How does an antibody grip a helix on which small alanines and other nonpolar residues sit among amides and charges? The nonpolar surface gains from being covered, while each polar group taken out of water needs a new partner. That is the problem posed by this site on a DUF2922 domain-containing protein from Staphylococcaceae.

The target sequence is: MAEKLVLTFNTEYDKKFNMTINDPKEGLTQADIVREANKIIAADVLRPSAGKPVSLISAKVIQTDTTVLL

The starting antibody Fv is: VH: QVQLVQSGAEVKKPGASVKVSCKAFGYTSTDYLMHWVRQAPGQGLEWVGWIYIKHGKTNYAQKFQGRVTMTRDTSISTAYMELSRLRSDDTAVYYCARDENFGMDLDIWGQGTMVTVSS VL: DIQMTQSPSSVSASVGDRVTIACRASESVITLVNWYQQRPGKAPQLLIYAADKLASGVPSRFSGSGSGTDFTLTINSLQPEDFATYYCQQMLSERVTFGGGTKLEIK

Modelled complex:
């Protein structure tokens, strides 16, 4: 079972930017996620085409099960 | 013990600028945000912005865009807030406050700097 | 920006009373609300973070609760040093906003 944490940011151009983290640590709290997102924003190293991230909109965990039939 | 010590009170005329300093003692890391928060006499708290001490990135409240500049000098552990084109409604106590975990938890505050803008 | 609305704006109470202060956010902030205490002439001090967690050194008579848009600060068995102004603040957005404050006065 593969897990992905998807962080969605508003950008400086009022667009959306998704950041995906594979196999996130278990037990992350809402505060932990916000602190990490704020540090990503404050570090100011990301230059996506949609614009720099300026605020966190959402955080989701996506789980994927793969069944091999052949 | 961590402590923030701010520069002394200022009296300014409308149209002038003011630069308030905030020196950190007892803490050598630069990996934190310094916030600036003001409070007009008899009023509530108003966030001005933050500066990331390590990298110098700033984030200002919309109301202050174009009038506020936040800087720092890590060699002397000091953050600065400069507010330009002062008007009488900028009269307030200006606080610096530390946010070590980037969670917008303002755990250590300076003593405040009174800025008075009058004709 | 997320607006934070506090009520009441002031409250009178006696030593030993239980007081509850409310804070409402204009949109969901999950559990990401801080509370500050400001005594007259002093800088604010962090009291509660993340809705219900006491900051270091804060007495257990203080408690916080809430999620989504509605949050409360409760002071059980009010003490003389608790007469102050209390501010909520949302911590979801890096663009910080405070509530308007609630002044707690001695009756």
């Amino acid at each position: 079972m593969a897990e992905k944490l998807v962080l969605t940011f508003n950008t400086e151009y009022d667009k959306k930017f998704n950041m995906t983290i594979n196999d996130p640590k278990e037990g992350l709290t809402q505060a932990d996620i916000v602190r990490e997102a704020n540090k990503i924003i404050a570090a100011d190293v990301l230059r996506p085409s949609a614009g720099k991230p300026v605020s966190l909109i959402s955080a989701k965990v996506i789980q994927t099960d793969t069944t091999v039939l052949l | 013990q961590v402590q923030l010590v701010q520069s002394g009170a200022e009296v300014k005329k409308p149209g002038a600028s003011v630069k308030v300093s905030c020196k950190a003692f007892g803490y050598t890391s630069t990996d934190y945000l310094m916030h600036w928060v003001r409070q007009a006499p008899g009023q509530g708290l108003e966030w001005v912005g933050w500066i990331y001490i390590k990298h110098g990135k700033t984030n200002y409240a919309q109301k202050f865009q174009g009038r506020v500049t936040m800087t720092r000098d890590t060699s002397i552990s000091t953050a600065y807030m400069e507010l330009s084109r002062l008007r009488s409604d900028d009269t307030a106590v200006y606080y610096c406050a530390r946010d070590e975990n980037f969670g917008m938890d303002l755990d250590i505050w300076g003593q405040g700097t009174m800025v008075t803008v009058s004709s | 920006d997320i607006q934070m609305t506090q009520s009441p704006s002031s409250v009178s109470a006696s030593v030993g009373d239980r007081v509850t202060i409310a804070c409402r956010a204009s949109e969901s902030v999950i559990t990401l609300v801080n509370w500050y205490q400001q005594r007259p002439g002093k800088a604010p001090q962090l009291l509660i973070y993340a809705a219900d967690k006491l900051a270091s050194g804060v007495p257990s008579r203080f408690s916080g609760s809430g999620s989504g848009t509605d949050f409360t600060l409760t002071i059980n068995s009010l003490q003389p040093e608790d007469f102050a102004t209390y501010y909520c603040q949302q911590m979801l957005s890096e663009r910080v906003t405070f509530g308007g404050g609630t002044k707690l006065e001695i009756k």

Every structure and binding outcome here is a computed prediction, and none comes from an experiment. Binder residues carry H: for the heavy chain or L: for the light, target residues have no prefix, and numbering is sequential along each chain. Each variant is compared with the reference, the best design so far.

Does H:F102N together with L:L32D make a better binder? No, it is predicted to be poorer. In the reference, H:F102 in CDR-H3 lies against K39 and A42 and makes a backbone hydrogen bond to N38, while L:L32 in CDR-L1 covers A31 and V34. The variant cannot be placed reliably. Making both side chains polar probably sacrifices nonpolar packing, though we cannot divide the blame.

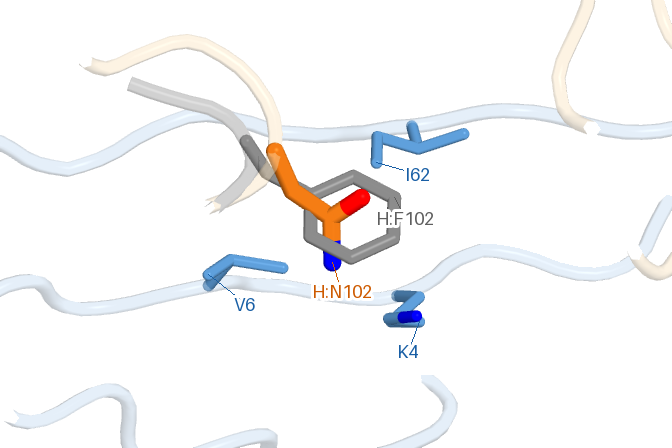
H:F102N, with the old binder laid onto the new pose, showing the old side chain in gray, the new in orange, and target K4, V6 and I62 in blue. In every panel, a dashed line is a polar contact in that particular model; only those that persist from model to model count as bonds in the text.

True or false: L:L92P binds less tightly than the reference? False; predicted binding is roughly equal. This CDR-L3 leucine only grazes V34, so little seems to be lost when proline makes no lasting contact. The hydrogen bond from L:T31 to Q30 also disappears. We keep the starting design.

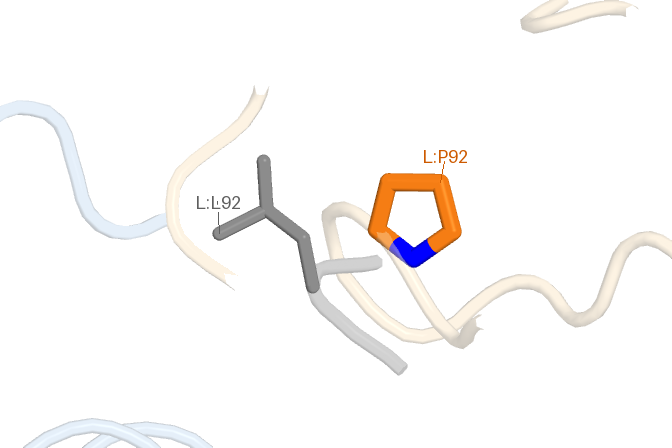
L:L92P, with the old binder laid onto the new pose and no target residue near enough to draw.

Does L:I30G reduce the binder's hold? No, the modelled hold becomes firmer. Isoleucine in CDR-L1 rests against Q30, which glycine hardly reaches, but neighbouring L:T31 gains a backbone hydrogen bond to Q30. Glycine may let the loop settle into that bond, outweighing the contact that L:L32 loses with V34. This variant becomes the reference.

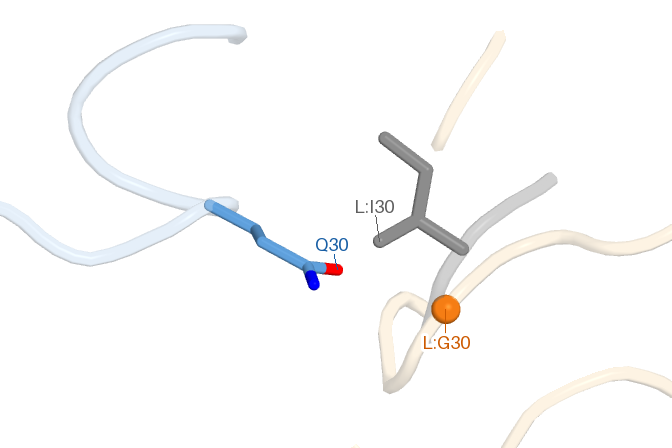
L:I30G, shown with target Q30.

Should H:Y52R with H:F102N keep, gain or lose binding? It is expected to lose a great deal. H:Y52 in CDR-H2 covers A42 and A43, and H:F102 now covers N38, K39 and A42. With both rings replaced, no dependable pose emerges. Charged and polar side chains are presumably poor partners for the alanine methyl groups.

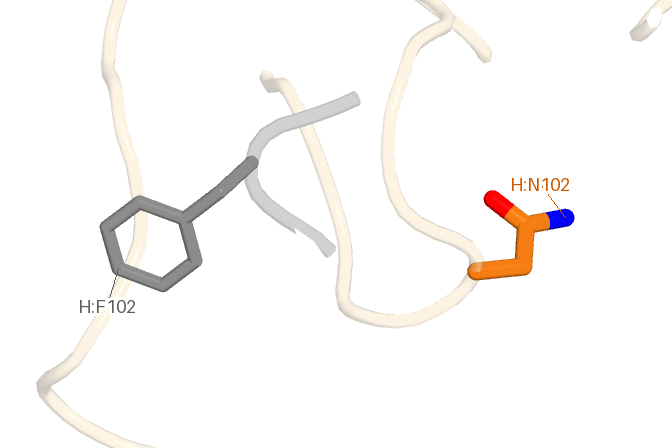
H:F102N, with the old binder overlaid on the new pose and no target residue within drawing range.

Is the H:M104L variant a better binder? No, it is computed to be poorer. Methionine in CDR-H3 lies against N38, whereas leucine meets A31, V34 and R35. The light chain gains some packing, but H:D105 loses its salt bridge to R35, and H:K57 leaves A42 and approaches the likewise positive R47. The branched side chain may shift the fit at an electrostatic cost.

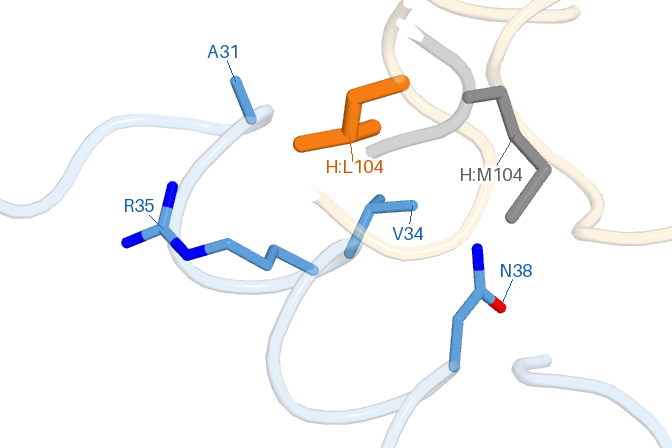
H:M104L, shown with target A31, V34, R35 and N38.

True or false: H:K57W with H:N101Q weakens binding? True, and the predicted loss is large. H:K57 in CDR-H2 contacts A42 and forms a salt bridge with D44, while H:N101 in CDR-H3 rests on R35. The variant removes a charge and enlarges both side chains, but without a trustworthy pose we cannot say which matters.

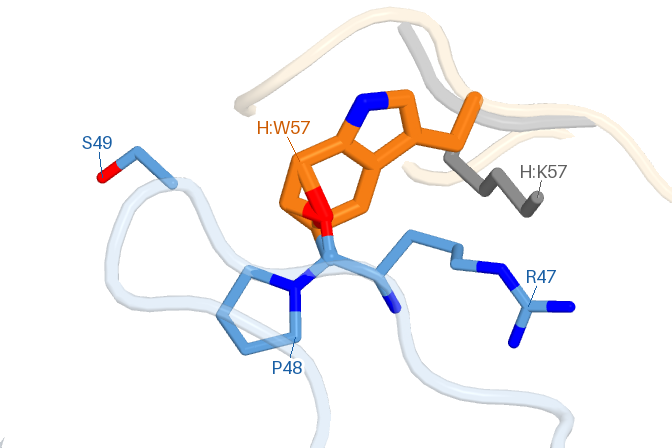
H:K57W, with the old binder laid onto the new pose, beside target R47, P48 and S49.

Does H:F102L with L:L32V loosen the hold? Yes, the modelled hold is much weaker. The phenylalanine spans N38, K39 and A42, and the light-chain leucine meets Q30 and A31. Both replacements are nonpolar but smaller, and no convincing pose results. Size and shape therefore seem to matter at one or both positions.

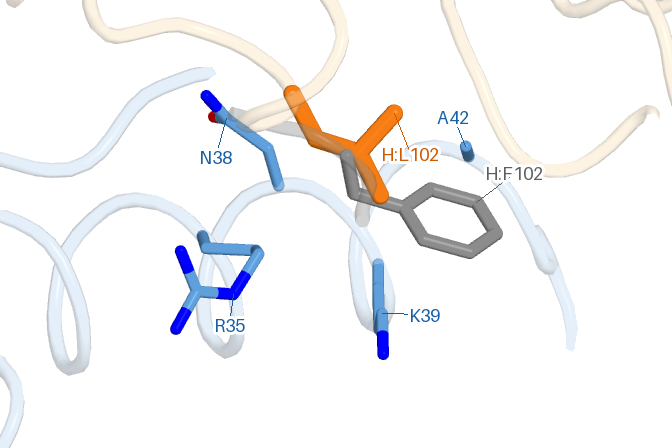
H:F102L, shown with target R35, N38, K39 and A42.

Will H:H55N keep, gain or lose binding? It is predicted to gain. Histidine in CDR-H2 simply leans on A43, while asparagine hydrogen-bonds to the backbone of A42 and A43. A small amide plausibly suits the end of a helix, where backbone groups lack their usual partners. We carry this mutation forward.

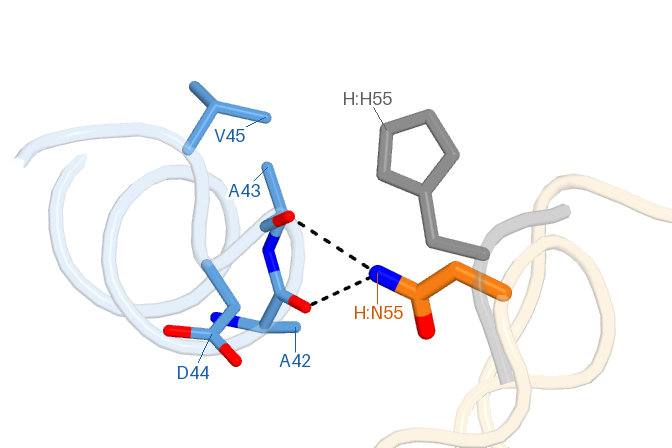
H:H55N, shown with target A42, A43, D44 and V45.

Do L:M91S and L:E94I together make a better binder? Yes, the prediction favors them. In CDR-L3, methionine only brushes A31, V34 and R35, and serine brushes V34. Glutamate skims N38, V54 and S55, whereas isoleucine settles against N38 and I41. L:L32 also regains V34. The added packing is a plausible cause, although the pair does not isolate either mutation. Both enter the reference.

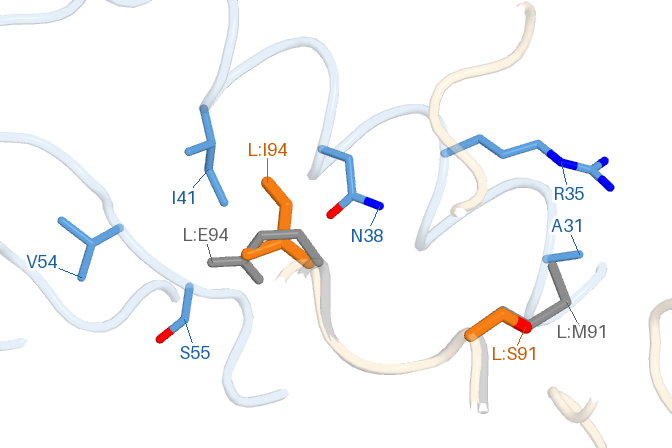
L:E94I and L:M91S, shown with target A31, R35, N38, I41, V54 and S55.

True or false: H:W50G binds less tightly? True, far less tightly in the model. The CDR-H2 tryptophan covers A42, and glycine makes no stable contact. L:I94 shifts from N38 to A42 and L:L92 meets V34, but these adjustments apparently cannot replace the large ring.

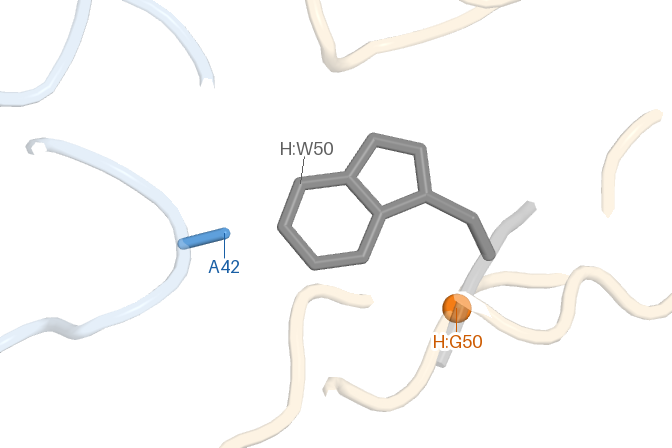
H:W50G, shown with target A42.

Does H:K57Y reduce the hold? No, the predicted hold is about the same. Tyrosine gives up the salt bridge but still lies against A42 and D44, and it also reaches I41 and K52. Broader packing may repay the lost charge pairing. The reference keeps its lysine.

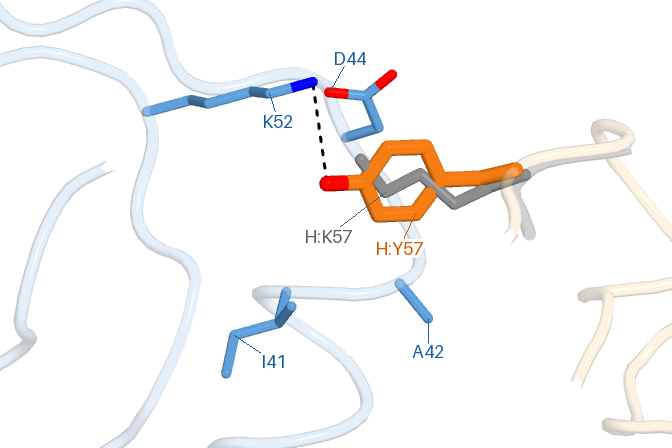
H:K57Y, shown with target I41, A42, D44 and K52.

Would you expect L:L32Y to keep, gain or lose binding? It is computed to lose heavily. Leucine fits against Q30, A31 and V34, while tyrosine retains only V34. L:T31 loses its hydrogen bonding to Q30, and H:F102 its packing against N38. The ring is probably too bulky, disturbing contacts beyond its own.

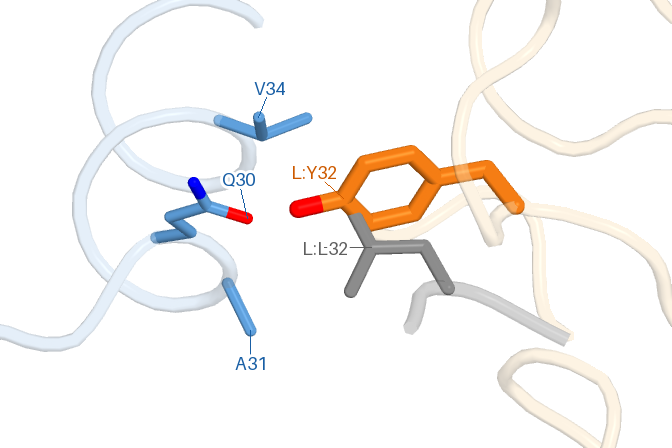
L:L32Y, shown with target Q30, A31 and V34.

Is the variant with H:D31Q and H:G103Q a better binder? No, it is predicted to be poorer. In CDR-H1, H:Q31 loses the aspartate's salt bridge to K39. In CDR-H3, where glycine only grazes R35 and N38, H:Q103 contacts A31 and R35 and hydrogen-bonds to the A31 backbone. Yet H:N101 loses its packing with R35, as do H:F102 and H:M104 with N38. The new side chain may displace its neighbours.

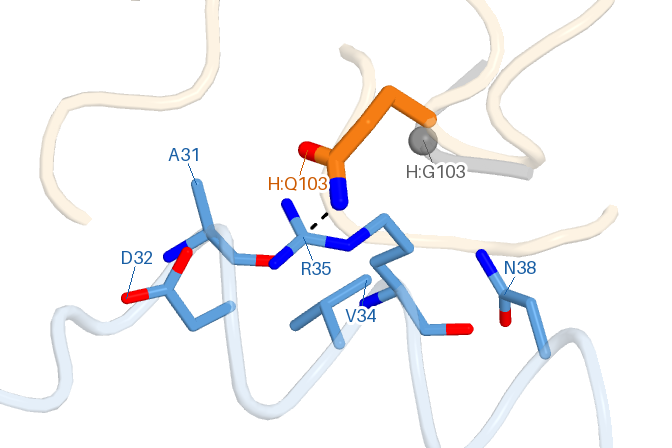
H:G103Q, shown with target A31, D32, V34, R35 and N38.

True or false: H:N55F weakens binding? True, by a wide predicted margin. Phenylalanine rests on A43, much as histidine does in the starting design, but its side chain cannot make asparagine's hydrogen bonds to the backbone of A42 and A43. Both comparisons suggest that those bonds are worth more here than a ring.

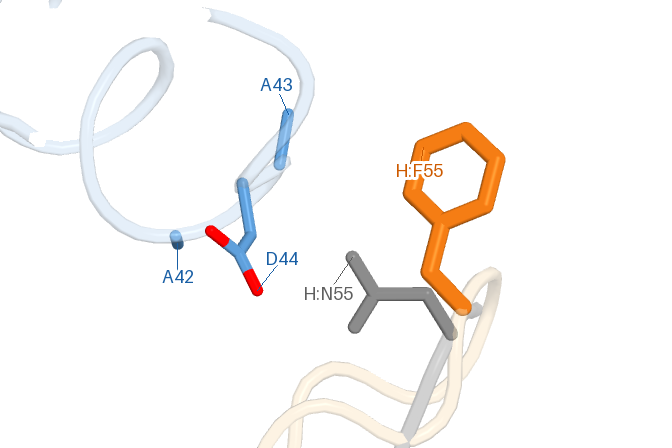
H:N55F, shown with target A42, A43 and D44.

Does H:D31I loosen the hold? No, the computed hold is essentially unchanged. Isoleucine loses the salt bridge to K39 and finds no regular partner, so that bridge seems dispensable, perhaps because water competes for it. This points to H:G103Q as the likelier cause of the loss seen alongside H:D31Q. The reference stays as it is.

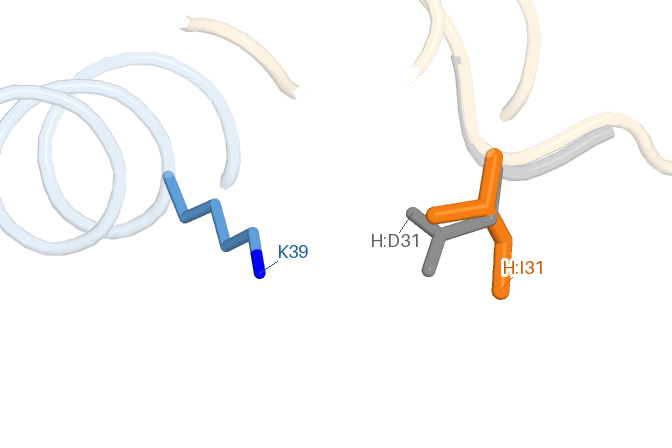
H:D31I, shown with target K39.

Should H:K57Y with L:I94A keep, gain or lose binding? It is expected to lose. Tyrosine again trades the salt bridge for packing that reaches I41, while alanine scarcely reaches isoleucine's partners, N38 and I41. H:W50 gains I41, but H:Y52 loses A43 and L:T31 loses a hydrogen bond to Q30. Since H:K57Y alone is neutral, shortening L:I94 is the likely cause.

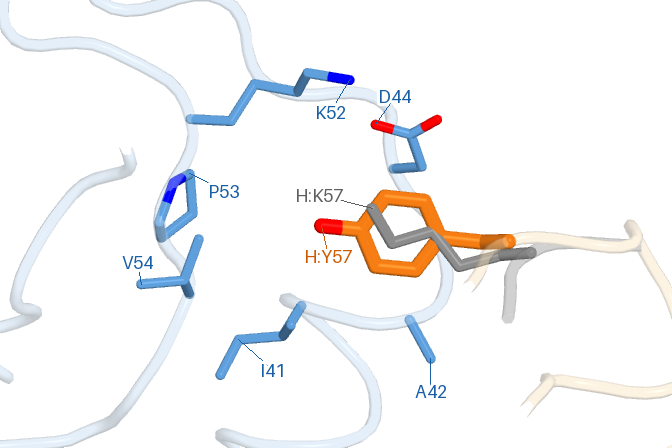
H:K57Y, shown with target I41, A42, D44, K52, P53 and V54.

Do H:Y52P and H:F102P make a better binder? No, the prediction is far poorer, with no reliable pose. Both aromatic rings over A42 are gone, along with their reach to N38, K39 and A43. Proline also restricts the backbone and may distort either loop, though we cannot separate these effects.

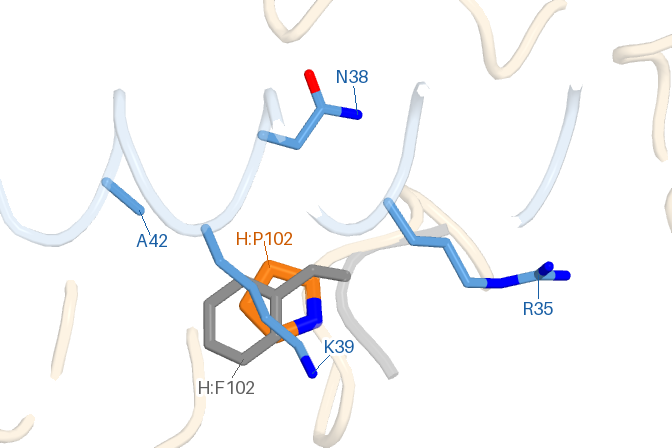
H:F102P, shown with target R35, N38, K39 and A42.

The best design overall carries H:H55N, L:I30G, L:M91S and L:E94I. It is predicted to bind far better than the start, and its interface is modelled with confidence.

Its sequence is: VH: QVQLVQSGAEVKKPGASVKVSCKAFGYTSTDYLMHWVRQAPGQGLEWVGWIYIKNGKTNYAQKFQGRVTMTRDTSISTAYMELSRLRSDDTAVYYCARDENFGMDLDIWGQGTMVTVSS VL: DIQMTQSPSSVSASVGDRVTIACRASESVGTLVNWYQQRPGKAPQLLIYAADKLASGVPSRFSGSGSGTDFTLTINSLQPEDFATYYCQQSLSIRVTFGGGTKLEIK

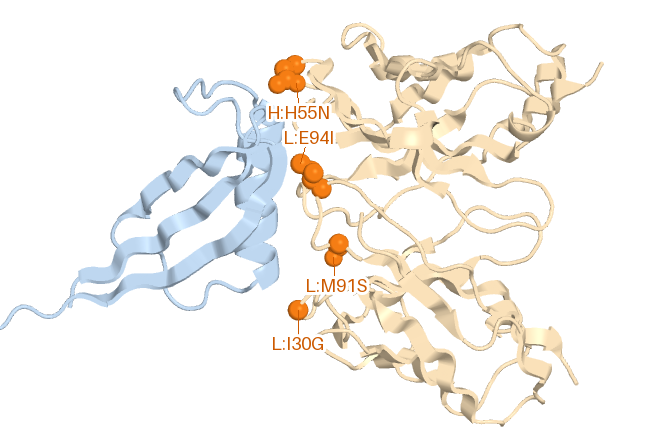
The whole final complex, with the target pale blue, the binder pale orange and the side chains that differ from the start as orange spheres.

So what does this target want? The predictions favor aromatic cover around A42 from H:W50, H:Y52 and H:F102, though only the tryptophan is tested alone. They favor a small amide at H:55 for the backbone of A42 and A43, and a sizeable nonpolar side chain at L:94 for N38 and I41. At the other end of the helix, they favor leucine at L:32 and glycine at L:30, with L:T31 hydrogen-bonded to Q30.

Charge pairing looks negotiable at H:31, and at H:57 when tyrosine supplies packing instead. The bridge from H:D105 to R35 is retained but never tested directly. The predictions argue against stripping away the aromatic cover, placing bulky rings at H:55 or L:32, exchanging H:M104 for leucine and, less certainly, enlarging H:G103. On this helix, a new contact has to be weighed against those it displaces.